Design review of an antibody Fv against a bacterial cytoplasmic protein

The target was a bacterial cytoplasmic protein, or possibly one domain of it, and the binder was an antibody Fv.

Target sequence: MLPDYIAAHKSTSNHKNTLEKDSTCGCFHCLKIVHPREITQWISDKTGPALCPFCGIDAVLGESSGYPITQNLLQQMEKYWFH

Starting heavy and light chains: VH: DVQLQESGPSLVKPSQTLSLTCSVTGDVSPVDNLSWIRKFPGNRLEYMGYVDYRGDTYYNPSLKSRISITRDTSKNQYYLDLNSVTTEDTATYYCANFGGYYWGQGTLVTVSA VL: DIVLTQSPATLSVTPGNSVSLSCRASQSISYNLHWYQQKSHESPRLLIKAADLRESGIPSRFSGSGSGTDFTLSINSVETEDFGMYFCQQLYSLPYTFGGGTKLEIK

Predicted structure:
Amino acid sequence: MLPDYIAAHKSTSNHKNTLEKDSTCGCFHCLKIVHPREITQWISDKTGPALCPFCGIDAVLGESSGYPITQNLLQQMEKYWFH
Amino acid sequence: DVQLQESGPSLVKPSQTLSLTCSVTGDVSPVDNLSWIRKFPGNRLEYMGYVDYRGDTYYNPSLKSRISITRDTSKNQYYLDLNSVTTEDTATYYCANFGGYYWGQGTLVTVSA
Amino acid sequence: DIVLTQSPATLSVTPGNSVSLSCRASQSISYNLHWYQQKSHESPRLLIKAADLRESGIPSRFSGSGSGTDFTLSINSVETEDFGMYFCQQLYSLPYTFGGGTKLEIK
């Protein structure tokens, strides 16, 4: 069984349809929590992944992933995936 | 908790290269994709381009091959070079993060003989 | 390039009154529009993101509305610190573009 901060990564791509319906998402690179409507650019306009509106990195997790969008989870993901 | 600050010469002669630096301090991660924007006399704003965390760039076609945006990740500095300037390049130059949440104070560059 | 047309160019108002500023896009930009305030000798300050989302620390007298091509920034009960320039920016398509601005001045 994988820790949440590893398992959540599968939900950070191919997520445009679900992410656009969320009210909360977060970036696990710059740790900003934002509303999905702040996302203006996508690697693929059809499927995603989203680019973070602050830092422009494809590191966005939405609440529809089933994981809570909290500073703690984002910090754990940042530490694991970017260090 | 992030600060952006433009620096460089305030006066550049026509045909020279305008070179500016954006220095980023504090929590730098939200500024890992950095844009340059300029404001002409008369309040017209122009998006010039960006450099992202990989070092890949976008340049406004209006600037064509005159523009170069680069970065030094070890110094948290970003650079704008604009070649072959004319008096029409006189503007206040700003750096800002990707989405426009953080802006530098701006630096006025005058292009004059 | 997507053209943003702001109107009016200048808006004179007595403090305490309410105003609306218009930004119209040459094609649909969905909700991908920011509003900025810029006072003399200052950098742009983000007020409203994604057409109607107020940025943190921005007073509730500022609100945004609209989608597609027609956007409005509303300032309810204008205060003396609100005078200055206001710009809209589309972030729908590169190159991102700005409106020509509305100057809000004391009547």

The site was mostly loop. The heavy chain mainly covered the target's Pro53 to Ile57 stretch and nearby His29, Cys30 and Lys32, while the light chain lay against His35, Thr40 and the helical Arg37. Both chains reached target Glu38 and Gln41. Numbering runs sequentially along each chain, without an antibody numbering scheme. All structures and binding changes here were computed, and none was measured. The starting design served as the first lead.

1. Judged against the current lead, the heavy Gly99 to Phe mutant had a far looser predicted hold on the target. This CDR-H3 glycine had made a backbone hydrogen bond with target Pro53, and the mutant could not be placed with confidence. Glycine allows backbone shapes that other residues resist, which may have mattered here.

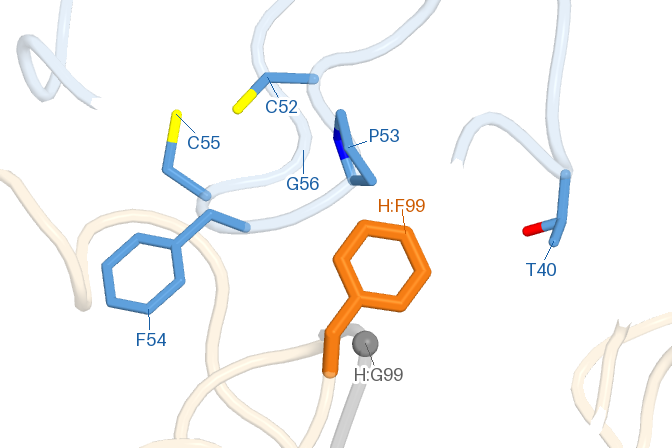
Heavy Gly99 to Phe beside target Pro53, Phe54 and Cys55, with the old side chain gray, the new one orange and target residues blue. These views use one predicted model apiece and draw its polar contacts as dashes; the text goes by what most predictions agree on, which may be fewer bonds.

2. Heavy Tyr101 to Asp gave a loss in predicted affinity. The CDR-H3 tyrosine had hydrogen-bonded to target Glu38 and rested against Pro53 and Phe54. Aspartate kept no stable contact, and the binder sat differently. It probably offered too little nonpolar surface, and its charge would be unwelcome near Glu38.

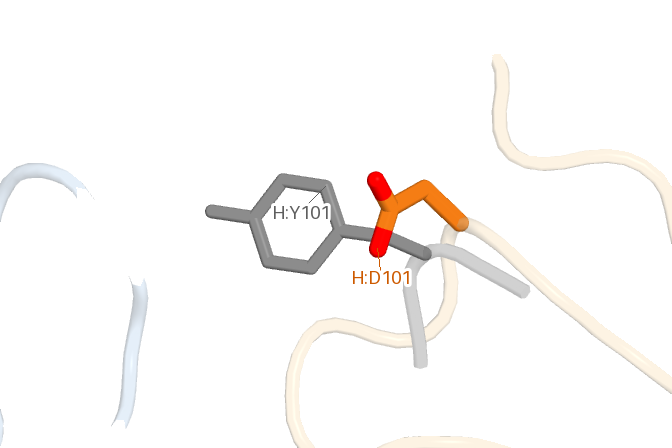
Heavy Tyr101 to Asp, with the earlier binder laid onto the mutant's pose and no target residue near enough to draw.

3. With heavy Asn97 changed to Tyr, the modelled interaction was severely undermined. The CDR-H3 asparagine had hydrogen-bonded to the backbone of target Phe54, a residue the tyrosine only grazed. Heavy Ser29 also lost target Cys30, and heavy Pro30 lost Lys32 and Phe54. A compact amide seemed to suit this stretch of backbone better than a bulky ring.

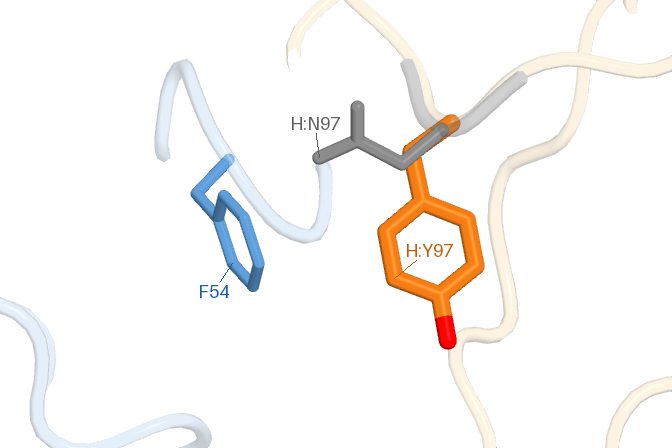
Heavy Asn97 to Tyr beside target Phe54.

4. Heavy Tyr101 to Glu, together with light Ala50 to Ser, Asp52 to Asn and Tyr96 to Ile, greatly weakened predicted binding. No reliable pose emerged. In the lead, light Ala50 had touched target Arg37, light Asp52 had formed a salt bridge with it, and light Tyr96 had hydrogen-bonded to Gln41. The set removed that charge pairing and two tyrosines at once, so no single substitution could be blamed.

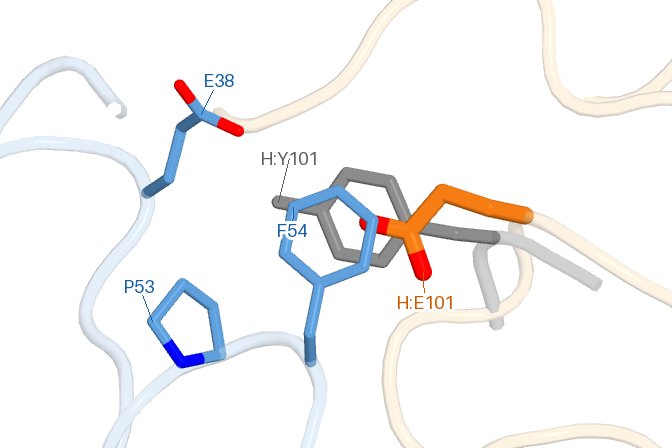
Heavy Tyr101 to Glu, laid onto the lead's pose beside target Glu38, Pro53 and Phe54.

5. Once heavy Pro30 to Ser, Asp32 to Lys, Asn33 to Leu and Phe98 to Ile were introduced, the predicted interaction strengthened. In CDR-H1, Ser30 made only glancing contacts where proline had lain against target Cys30, Lys32 and Phe54. Heavy Lys32 still met target His29 and Ile57 and added a backbone hydrogen bond with Cys55, while Leu33 kept its own bond to that residue. In CDR-H3, Ile98 retained target Gln41, Pro53 and Gly56 and also reached Leu51 and Phe54.

Elsewhere, heavy Tyr50 gained contact with target Gln41 and heavy Tyr53 with Asp58, while heavy Ser29 lost its packing on Cys30 and heavy Tyr102 its hydrogen bond to target Lys32. A closer fit around the target's Pro53 to Ile57 loop may have outweighed those losses, though the credit belonged to the set. All four substitutions were carried forward as the current lead.

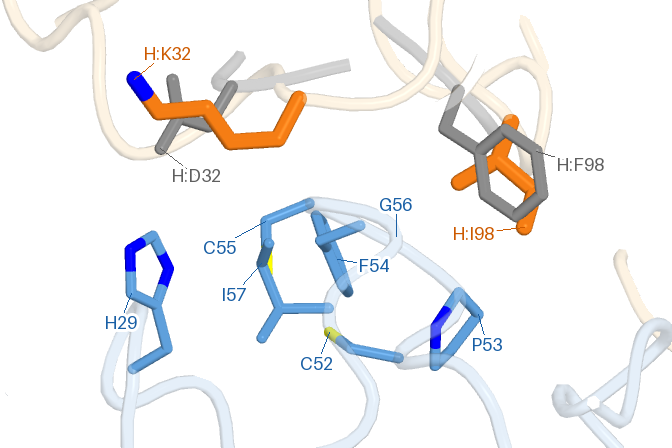
Heavy Phe98 to Ile and Asp32 to Lys beside target His29 and the Cys52 to Ile57 stretch.

6. The mutant combining heavy Tyr53 to Lys and Ile98 to Val with light Asp52 to Tyr and Leu53 to Asp had a much looser predicted grip than the current lead. Its placement was uncertain. Heavy Tyr53 in CDR-H2 had lain against target Ile57 and hydrogen-bonded to Asp58, and light Leu53 in CDR-L2 had covered His35 and Arg37. Losing these side chains, trimming Ile98 or giving up the Arg37 salt bridge could each have contributed.

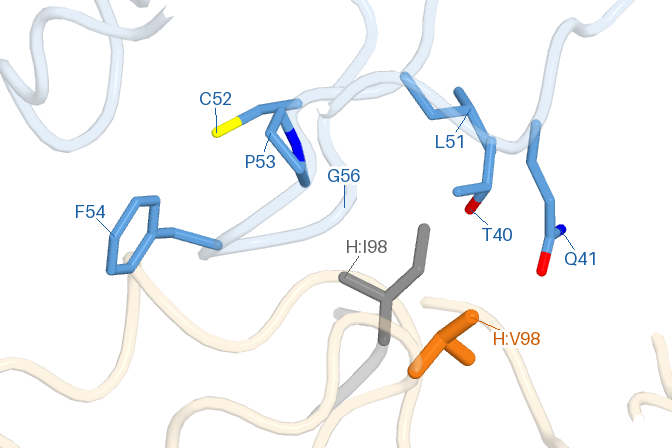
Heavy Ile98 to Val, laid onto the lead's pose near target Gln41, Leu51, Pro53 and Phe54.

7. Heavy Lys32 to Asp, Tyr53 to Gly and Asn97 to Phe, with light Leu91 to His, brought a large loss in predicted affinity. There was no dependable pose to inspect. Glycine removed the ring that had met target Ile57 and Asp58, phenylalanine lacked the amide that had bonded to Phe54, and histidine put a polar ring where leucine had touched Thr40. The return to aspartate at heavy 32 could not be judged separately.

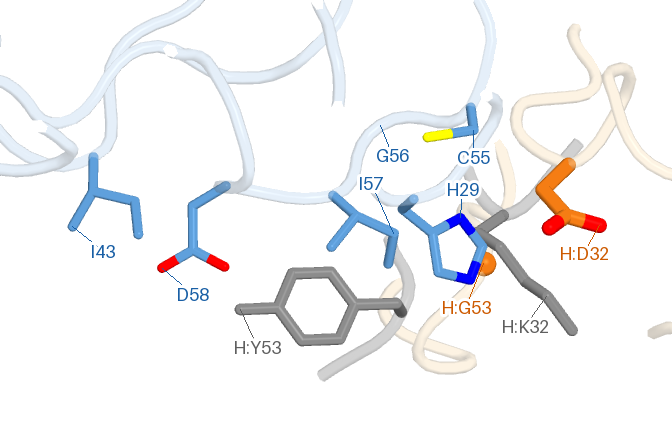
Heavy Lys32 to Asp and Tyr53 to Gly near target His29, Cys55, Ile57 and Asp58.

8. Changing heavy Tyr102 to Met badly undermined the computed interaction. This CDR-H3 tyrosine had rested against target Phe54, and the mutant found no convincing position. Methionine is also hydrophobic, so the result suggested that a flat, rigid ring mattered, either against Phe54 or in shaping the binder's loop.

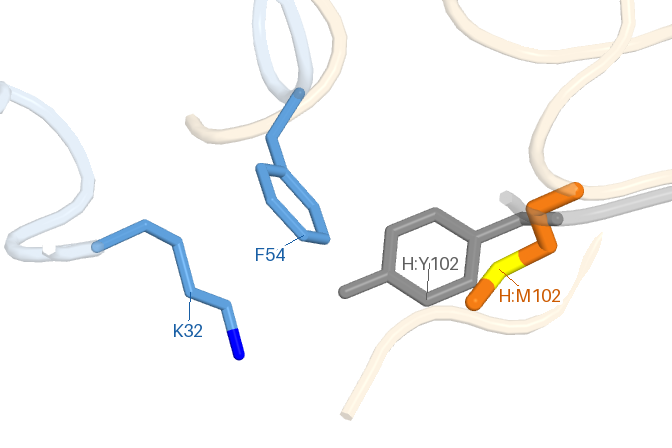
Heavy Tyr102 to Met, laid onto the lead's pose beside target Lys32 and Phe54.

9. Heavy Tyr101 to Thr sharply weakened predicted binding. The complex could not be modelled with confidence. Threonine kept a hydroxyl but was probably too short to reach target Glu38 while covering Pro53 and Phe54. Since it is uncharged, repulsion could not be the whole explanation for sensitivity at this position.

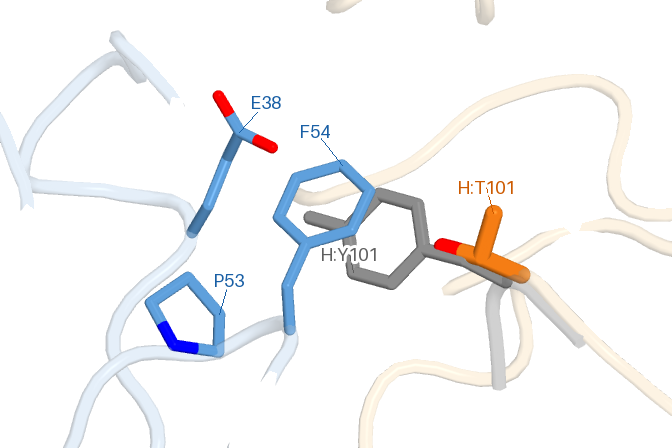
Heavy Tyr101 to Thr, laid onto the lead's pose beside target Glu38, Pro53 and Phe54.

10. After heavy Arg54 to Glu and light Leu53 to Val, Arg54 to Leu and Tyr96 to Pro were introduced, the predicted interaction weakened greatly. No trustworthy pose resulted. Heavy Arg54 had touched target Ile43, light Leu53 had met His35 and Arg37, and light Tyr96 had bonded to Gln41, whereas light Arg54 had no lasting contact. Lost contacts and a CDR-L3 reshaped by proline were both plausible causes.

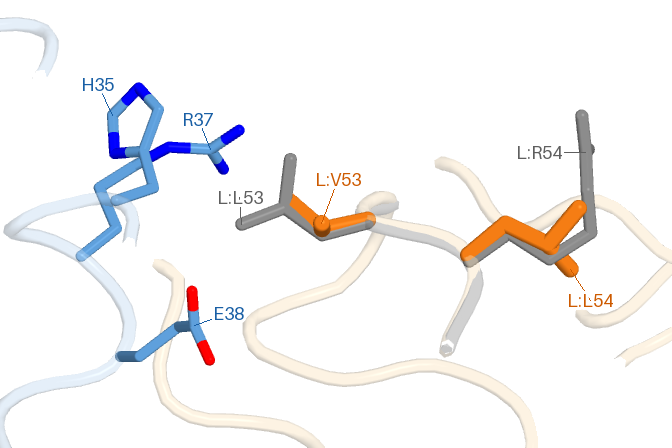
Light Leu53 to Val and Arg54 to Leu, laid onto the lead's pose near target His35, Arg37 and Glu38.

11. Against the current lead, the heavy Leu33 to Ser mutant had a firmer predicted hold. Leucine had made a backbone hydrogen bond with target Cys55, whereas serine only brushed Cys55 and Gly56. Heavy Asn97 gained a hydrogen bond to the backbone of target Pro53, but heavy Tyr50 lost its packing on Gln41, and heavy Ile98 lost Leu51 and Pro53. The contacts did not clearly explain the gain, though a smaller side chain may have let the loops settle. Ser33 was carried forward in the current lead.

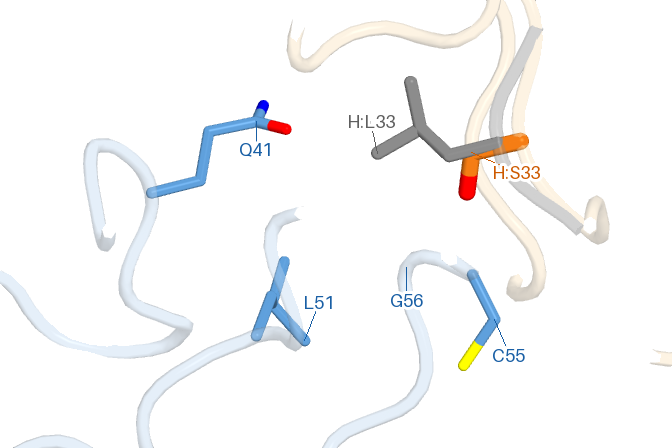
Heavy Leu33 to Ser near target Gln41, Leu51, Cys55 and Gly56.

12. Light Leu53 to Ala produced a steep loss in predicted affinity. In the current lead the leucine lay against target His35 and Glu38, and the mutant had no well-defined pose. Alanine probably left too little side chain to cover that patch.

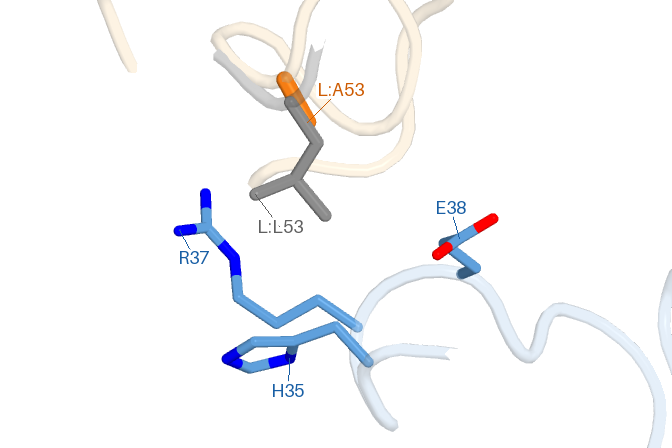
Light Leu53 to Ala beside target His35, Arg37 and Glu38.

13. With heavy Val31, Asn97 and Tyr101 each changed to Met, and light Leu91 to Thr, the modelled interaction was heavily undermined. The pose was unresolved. Heavy Val31 had only skimmed target Cys55, and light Leu91 had rested on Thr40. Methionine could not readily replace the hydrogen bonds from heavy Asn97 to the target backbone or from heavy Tyr101 to Glu38, a likely but unisolated cost.

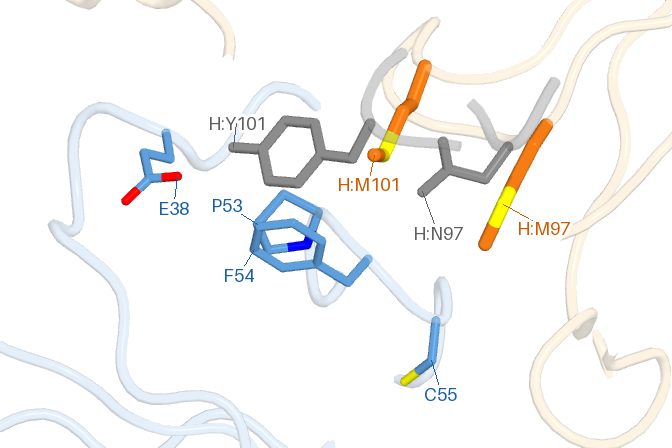
Heavy Tyr101 to Met and Asn97 to Met near target Glu38, Pro53, Phe54 and Cys55.

14. Light Tyr96 to Val weakened predicted binding by a wide margin. This CDR-L3 tyrosine had only lightly touched target Thr40 and Gln41 in the current lead, and valine made no persistent contact. Heavy Tyr50 lost its hydrogen bond to Gln41, although heavy Ser33 and Gly99 gained backbone bonds with Cys55 and Pro53, and light Leu53 reached Arg37. Direct contacts hardly explained so large a drop; the tyrosine may have supported its neighbors where the two chains meet.

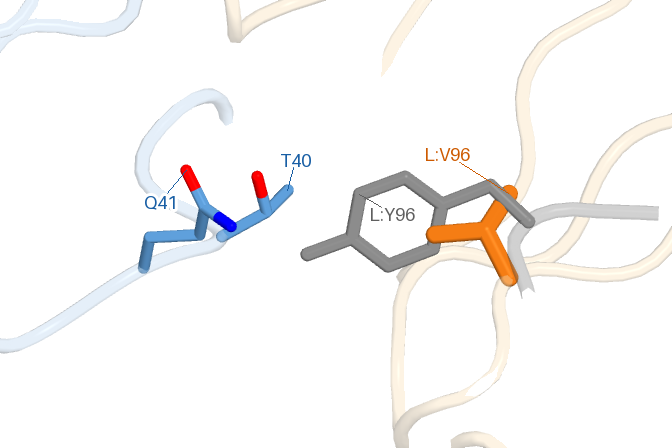
Light Tyr96 to Val beside target Thr40 and Gln41.

15. Once heavy Ser29 to Ile, Ile98 to Tyr and Tyr101 to Thr were combined with light Tyr96 to Trp, the predicted interaction became much weaker. The binder could not be positioned reliably. Heavy Ser29 and light Tyr96 had been marginal contacts, and heavy Ile98 had leaned on target Gln41. Thr101 had already been costly alone, so little could be learned about the other three.

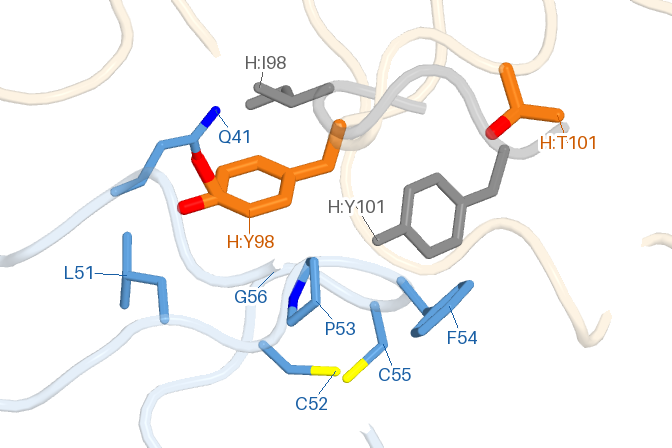
Heavy Ile98 to Tyr and Tyr101 to Thr near target Gln41, Leu51, Pro53 and Phe54.

16. Compared with the current lead, the mutant carrying heavy Tyr53 to Arg, Tyr101 to Phe and Tyr102 to Phe, plus light Leu53 to Tyr, had a far looser predicted hold. No credible pose was found. The phenylalanines kept the rings that had met target Phe54, but Phe101 lacked the hydroxyl for Glu38. Because the side chains facing target Asp58 and His35 also changed, the value of that hydroxyl remained unproven.

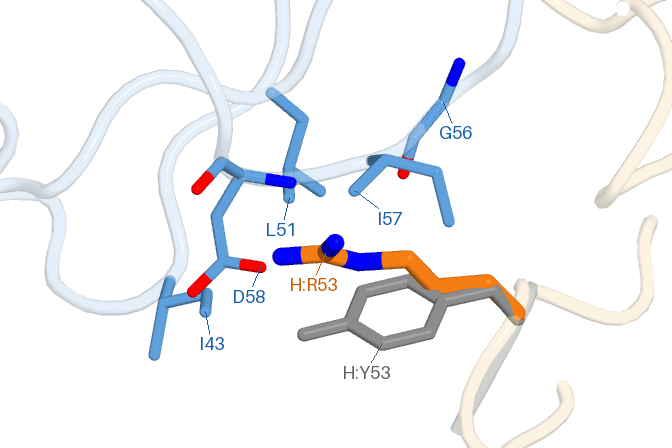
Heavy Tyr53 to Arg, laid onto the lead's pose near target Ile43, Ile57 and Asp58.

17. Heavy Gly99 to Trp gave a loss in predicted affinity. Glycine had only grazed target Pro53 in this lead, whereas tryptophan hydrogen-bonded to Gln41 and lay against Leu51, Pro53 and Gly56. Light Asn32, Leu53 and Tyr96 gained contacts with target Thr40, Arg37 and Gln41 respectively, while heavy Ile98 lost Gln41. The added contacts did not account for the result. A large ring could evidently be accommodated, but perhaps, as with phenylalanine, at a cost to the shape of CDR-H3.

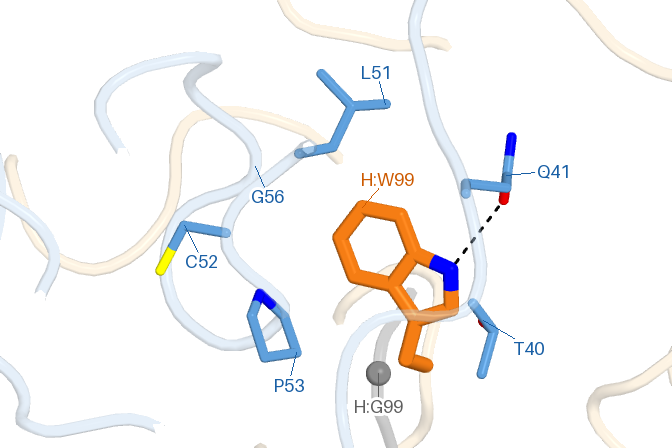
Heavy Gly99 to Trp near target Gln41, Leu51, Pro53 and Gly56.

The best design overall was mutant 11, which carried heavy Pro30 to Ser, Asp32 to Lys, Asn33 to Ser and Phe98 to Ile with an unchanged light chain. Its interface was modelled with confidence, and its predicted binding was far better than that of the starting design.

Final heavy and light chains: VH: DVQLQESGPSLVKPSQTLSLTCSVTGDVSSVKSLSWIRKFPGNRLEYMGYVDYRGDTYYNPSLKSRISITRDTSKNQYYLDLNSVTTEDTATYYCANIGGYYWGQGTLVTVSA VL: DIVLTQSPATLSVTPGNSVSLSCRASQSISYNLHWYQQKSHESPRLLIKAADLRESGIPSRFSGSGSGTDFTLSINSVETEDFGMYFCQQLYSLPYTFGGGTKLEIK

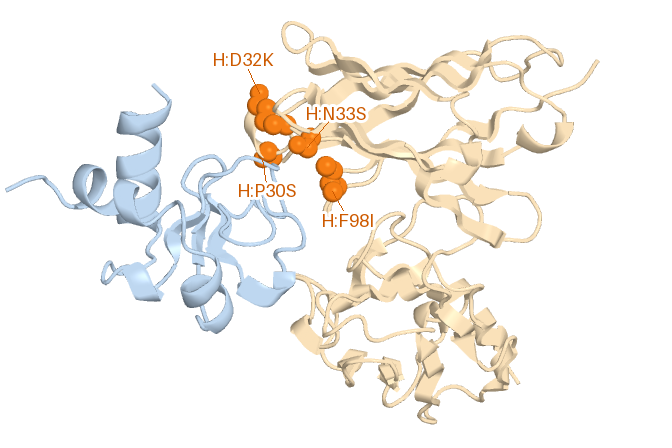
The final complex, with the target pale blue, the binder pale orange and side chains that differ from the start as orange spheres.

The predictions favored a binder that gripped the target's Pro53 and Phe54 with tyrosines at heavy 101 and 102, the former also bonding to Glu38, and a compact amide at heavy 97 to engage the target backbone. They also favored glycine at heavy 99, leucine at light 53 against target His35 and Glu38, and tyrosine at light 96 despite its slight contact. Gains came from changes in CDR-H1 and at heavy 98, with serine preferred over leucine at heavy 33, and heavy Ser30, Lys32 and Ile98 supported only as part of a set.

Other contacts in the favored model were never tested singly: light Asp52 and Lys49 formed salt bridges with target Arg37 and Glu38, heavy Tyr50 and Tyr53 hydrogen-bonded to Gln41 and Asp58, and light Leu91 rested on Thr40. The predictions argued against aromatic bulk at heavy 97 or 99, short polar residues at heavy 101, losing the ring at heavy 102 or light 96, and trimming light Leu53. Extra contacts alone were no guide to stronger predicted binding.